The binder covered a surface of adenosylcobinamide kinase from Bacillaceae that comprised one face of a helix, the neighbouring strands, a loop leading into that helix and the C-terminal tail. All structures and binding outcomes described here were computed, and none was measured experimentally.

The target sequence was: MEGTVTFVSGGARSGKSAFAESRAKVKSSTGKLIYVATAEVVDEEMEDRIIRHRKDRGIEWRTMEAPVHIAGDLMNVEEGSAVLIDCVTIWVSHLMYDEKEDLGMILEKVKELLRIGREKRLQLIFVSNDVNEGTPVQEPSVMEYIRTLQDVHQLLAAKADEAFQVISGIPLSWKEGIG

The starting design, a 71-residue minibinder with two helices, was: NKNNMTSKEAFQQYYHKQAVLLAEYMELVKETDPDDSEKREELAEDYYEKRKEIKDEFIEQVLEARKAAAQ

Predicted complex (target, then binder):
Amino acid sequence: MEGTVTFVSGGARSGKSAFAESRAKVKSSTGKLIYVATAEVVDEEMEDRIIRHRKDRGIEWRTMEAPVHIAGDLMNVEEGSAVLIDCVTIWVSHLMYDEKEDLGMILEKVKELLRIGREKRLQLIFVSNDVNEGTPVQEPSVMEYIRTLQDVHQLLAAKADEAFQVISGIPLSWKEGIG
Amino acid sequence: NKNNMTSKEAFQQYYHKQAVLLAEYMELVKETDPDDSEKREELAEDYYEKRKEIKDEFIEQVLEARKAAAQ
């Protein structure tokens, strides 16, 4: 009934996207499911996910390709729909490197999505990579991207109604915190 | 009470601690001569270990919170 925010994170091959799809189906009050693909140029992995979504369950999923302007596209989404944004990692990369947006501008875009989701009673599911794994990098532009993404993750964790970190296909969820 | 952390608080603390640690790491790397590969490797190793400690603590906190709720 009310709009909600779900934050799903994990490593690249953690199963986070499959879990997020499953969660979106549970959260949708209307049965409407929107898959937002954030890649400007769809790579083979994202293309496979998009093709699978169109075939899997058939008419349930609607795909929107929104590498930059997610908020505008959400204005036409039916109230109560579940919207799976796959993924924040790629979206922030586009905003930062293609659109030359700074951290403040990026955070305001995230806040705008959260506001629209509440106003339209959407079930927003954000998927992102946990960037706190792997070999540390020292290339300045990459470190700044990771720093920007960390701040976006902090905002999502603060505003989320529920969060999951998927590890090897197993979701580590926060306990139901009333708040 | 630091022994009664909820899973929600553990998630928020996790992302906060990781962001703070990264900011500290970035400053140390920035202050280090690009050609001092030995020092840069030391910084990366220290950051890697601290990042792992934060994640291990986070996992433990979430598991403890679940265990407490099941009691």

Each candidate carried one change to the parent sequence, meaning the best design up to that point, and only improvements were carried forward.

With the starting design as the baseline, Phe11Tyr lowered predicted affinity. In the binder's first helix, Phe11 had rested against target Ala163, Phe164, Gln165, Ser173 and Trp174. Tyrosine added hydrogen bonds to target Ser9 and the Phe164 backbone but left Gln165 and Ser173, while binder Gln12 lost its hold on target Ala157. The new bonds may not have repaid the cost of burying a hydroxyl.

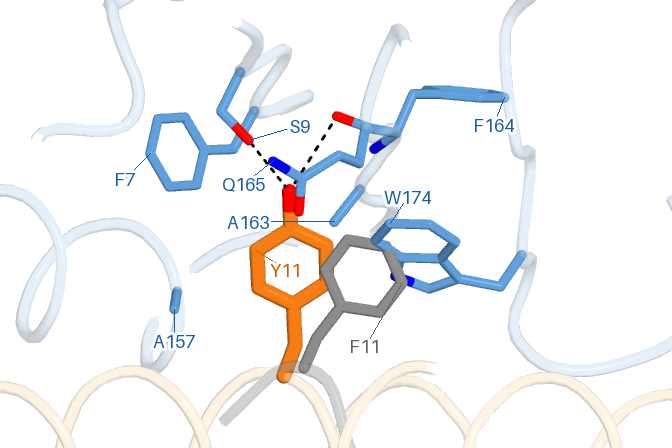
Phe11Tyr near target Ser9, Phe164 and Trp174, with the old side chain in gray, the new one in orange and target residues in blue. In every panel, a dashed line is a polar contact in that particular model; the text follows the consensus of the predictions, so the two can differ.

Relative to the parent sequence, Leu22Ile gave a better predicted binder. This first-helix position kept its contacts with Ile146 and Arg147 on the target helix and added Gln150, which binder Ala19 now also reached. Isoleucine branches closer to the backbone than leucine, a shape that perhaps fitted this surface more closely. The change was carried forward.

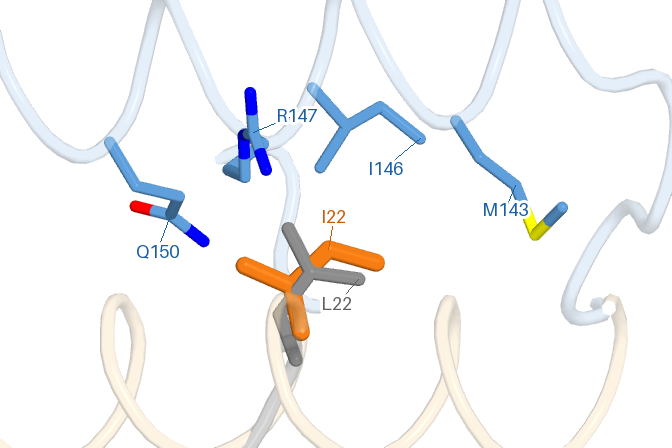
Leu22Ile beside target Ile146, Arg147 and Gln150.

Ala44Pro made no appreciable difference to modelled binding. The contact from this second-helix position moved along the target loop from Pro136 to Val137 and Gln138. Other binder residues gained and lost loop contacts, which may have balanced out.

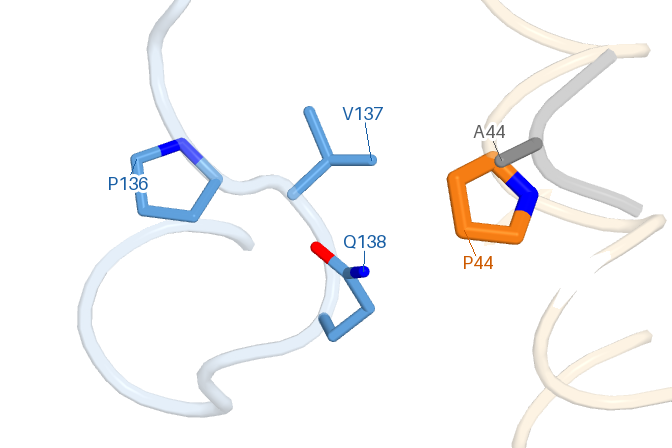
Ala44Pro beside target Pro136, Val137 and Gln138.

The binding prediction for Leu63Arg was essentially unchanged. Both side chains, late in the second helix, only grazed target Leu172, which probably explained why a charge was tolerated there.

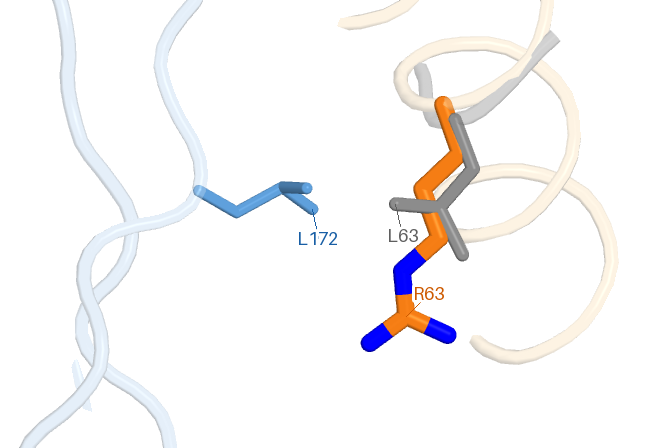
Leu63Arg near target Leu172.

Introducing Arg51Tyr into the second helix sharply lowered predicted affinity. Tyrosine still lay against target Asn132 and Glu133 but lacked arginine's hydrogen bond to the Gly134 backbone, and binder Tyr14 and Gln18 lost their contacts with target Asn132. A rigid, neutral ring seemed a poor substitute for a flexible, positively charged donor beside this acidic loop.

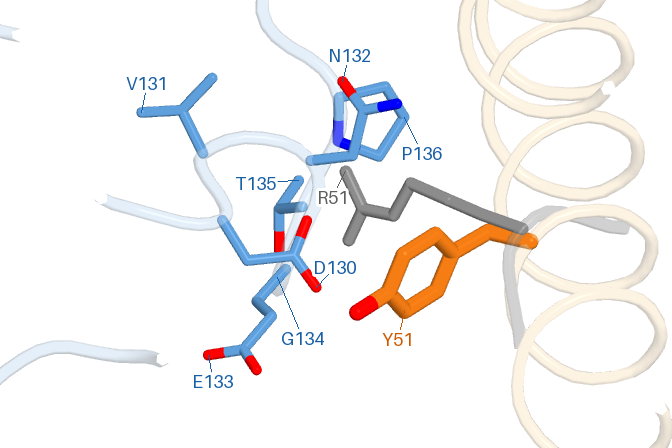
Arg51Tyr alongside target residues Asp130 to Pro136.

The Tyr15Phe candidate looked neither better nor worse than the parent sequence in the predictions. Removing the hydroxyl from this first-helix residue cost hydrogen bonds to target Ser9 and Gln165, but the ring stayed against Phe7, His153 and Ala157. Packing therefore appeared to matter more here than those bonds.

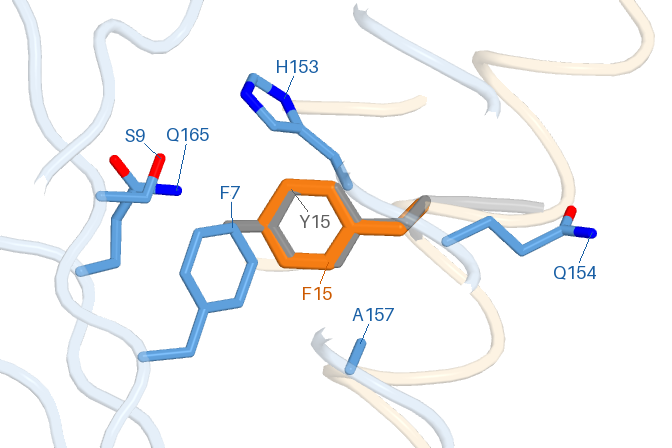
Tyr15Phe among target Phe7, Ser9, His153, Ala157 and Gln165.

Measured against the parent sequence only by prediction, Gln18Leu lowered affinity. This first-helix side chain left target Asn132 for Gln150, and the salt bridge between binder Lys55 and target Glu133 disappeared. Although contacts formed elsewhere, an amide may have suited the polar edge of the loop better than a hydrocarbon.

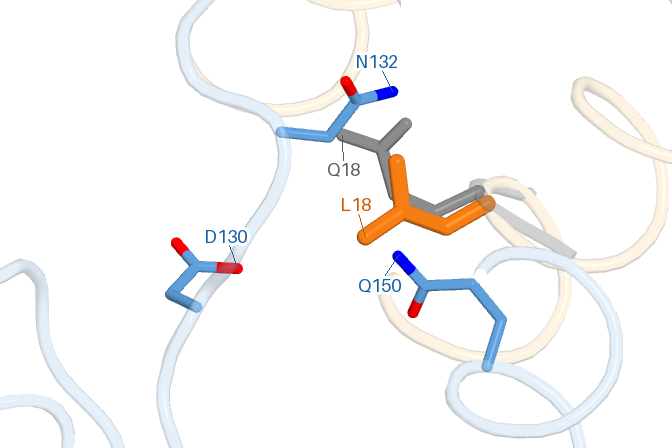
Gln18Leu near target Asp130, Asn132 and Gln150.

Compared with the parent sequence, Arg66Asn produced a better predicted binder. Near the end of the second helix, arginine had leaned on target Glu176, whereas the shorter asparagine hydrogen-bonded to the Ser173 backbone and touched Lys175. Binder Ser7 also gained a hydrogen bond to the target Lys175 backbone, and binder Lys8 a salt bridge with target Glu176. The smaller residue plausibly let the target's tail settle against both helices. Arg66Asn joined Leu22Ile in the parent sequence.

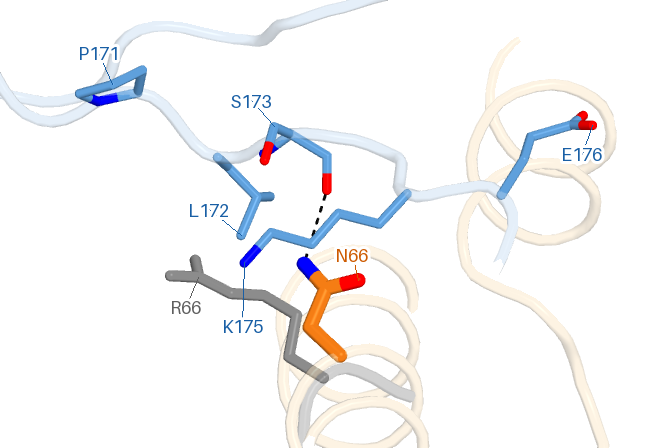
Arg66Asn beside target Ser173, Lys175 and Glu176.

Ala70Ser left computed binding about the same. Neither residue, at the binder's C-terminal end, made lasting contact with the target. The salt bridge from binder Lys8 to target Glu176 was lost, suggesting that it contributed little by itself.

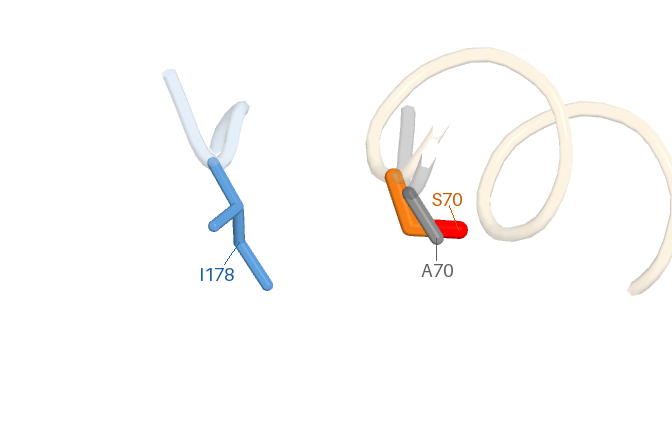
Ala70Ser shown with target Ile178.

For Ala69Leu, the prediction was no real change in binding. Alanine had touched target Ile178, while leucine reached Lys175, Glu176 and Gly177 instead, and binder Lys8 again lost its salt bridge. Extra hydrophobic bulk apparently offered little against this largely polar stretch.

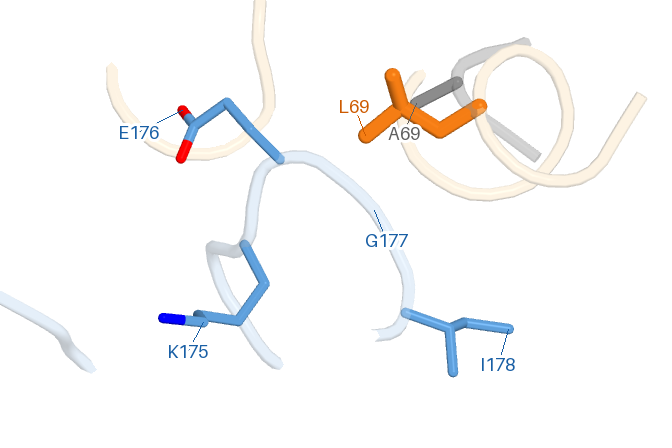
Ala69Leu alongside target residues Lys175 to Ile178.

Introducing Phe11Met greatly reduced expected affinity. Methionine kept target Ala163 and Phe164 and added Phe7 and Gln165, but lost Ser173 and Trp174. Binder Ser7 and Lys8 also gave up contacts with the target's tail. Together with the tyrosine result, this suggested that the site preferred an aromatic ring without a polar group.

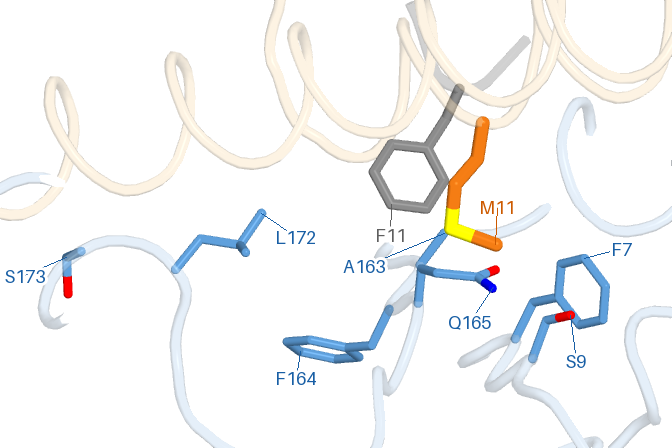
Phe11Met among target Phe7, Ala163, Phe164, Gln165 and Ser173.

The Arg51Leu candidate was modelled as a worse binder than the parent sequence. Leucine still touched target Asn132, but its side chain could not replace arginine's hydrogen bonds to the Asn132 and Gly134 backbone. Both replacements at this position thus kept some packing while losing backbone bonding, a likely reason for their poorer results.

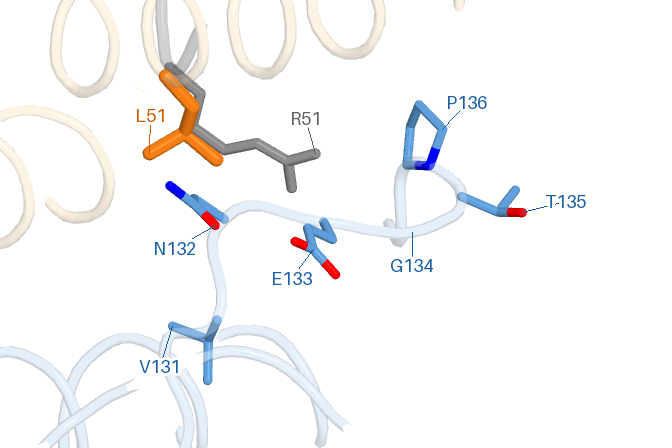
Arg51Leu near target Asn132, Glu133 and Gly134.

With the parent sequence as the baseline, Ile22Asp lowered predicted affinity substantially. Aspartate hydrogen-bonded to target Gln150 but abandoned the packing against Ile146 and Arg147, and it formed no salt bridge with that arginine. This patch seemed to act as a nonpolar surface, where a short carboxylate would be costly to bury.

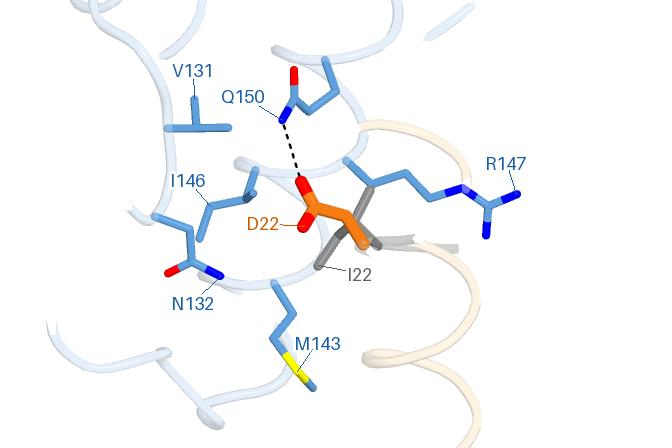
Ile22Asp beside target Ile146, Arg147 and Gln150.

Relative to the parent sequence, Ala44Ser gave a roughly equivalent predicted binder. Serine, like alanine, only brushed target Pro136 and Gln138. The tolerance of both serine and proline was consistent with a peripheral position.

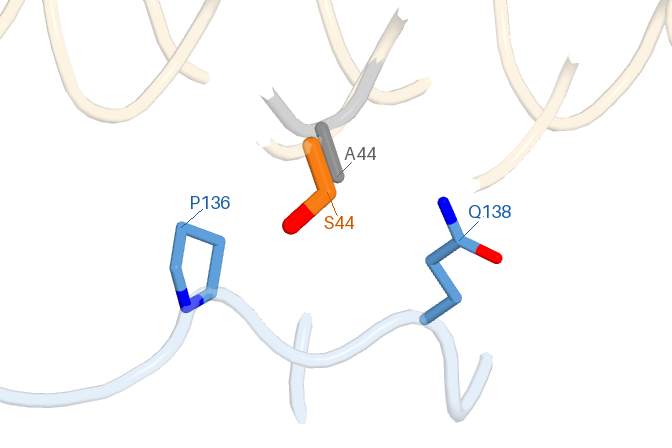
Ala44Ser near target Pro136 and Gln138.

Arg40Lys made modelled binding neither stronger nor weaker. Early in the second helix, lysine preserved both the packing and the backbone hydrogen bond with target Gln138, neither of which appeared to need arginine's guanidinium group.

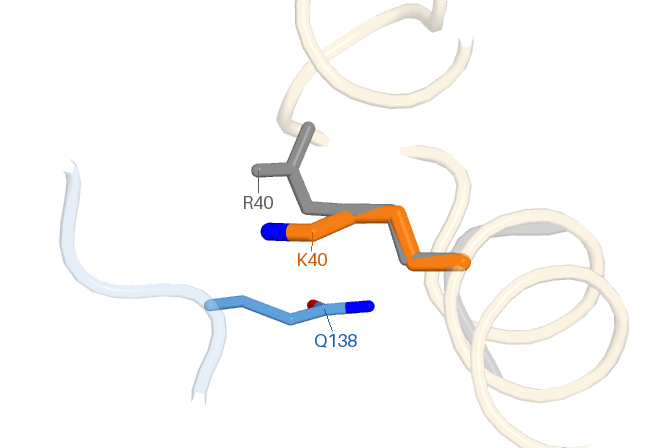
Arg40Lys beside target Gln138.

The predicted result of Tyr25Gly was a large loss of binding. From the first helix, tyrosine had lain against target Met143 while hydrogen-bonding to Gln138 and the Val137 backbone, linking the target's helix and loop. Glycine scarcely reached either, and its flexibility may also have weakened the binder helix.

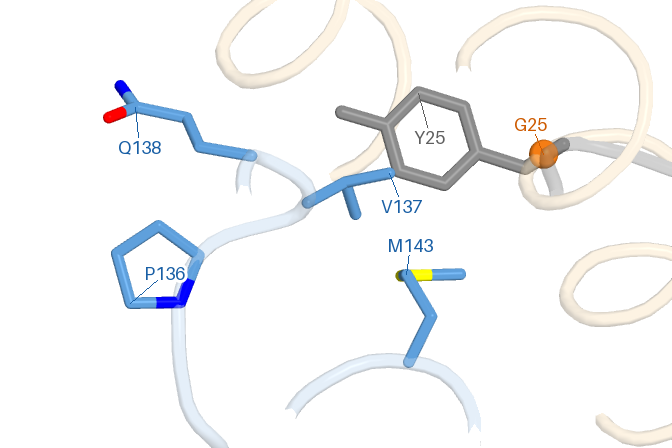
Tyr25Gly near target Val137, Gln138 and Met143.

The best design overall was Leu22Ile + Arg66Asn, which had a confidently modelled interface and was predicted to bind far better than the starting design.

Its sequence was: NKNNMTSKEAFQQYYHKQAVLIAEYMELVKETDPDDSEKREELAEDYYEKRKEIKDEFIEQVLEANKAAAQ

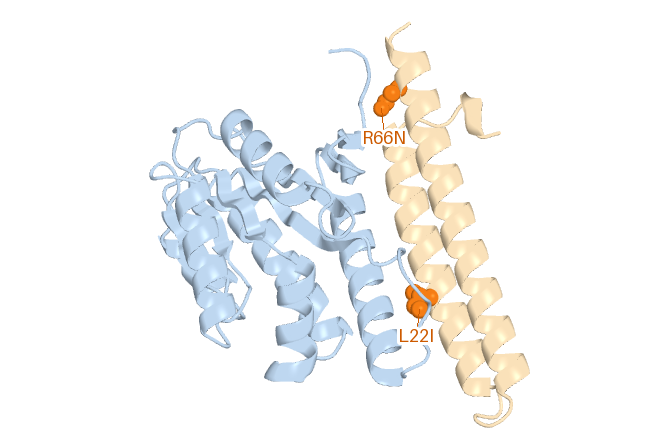
The final complex, with the target in pale blue, the binder in pale orange and the side chains changed by Leu22Ile + Arg66Asn as orange spheres.

On the binder's first helix, the predictions favored phenylalanine at position 11 against the target strands and tail, an aromatic ring at 15 with or without a hydroxyl, and polar glutamine over leucine at 18. They also favored isoleucine at 22 against the target helix and tyrosine at 25 spanning helix and loop. On the second helix, they favored side chains able to hydrogen-bond to the target backbone, namely arginine at 51 and asparagine at 66. Binder positions 40, 44, 63, 69 and 70 accepted the changes tried without evident benefit. The changes to avoid were those that hydroxylated or removed the ring at 11, made 18 hydrophobic, placed a negative charge at 22, stripped the side chain from 25 or gave up backbone hydrogen bonds at 51.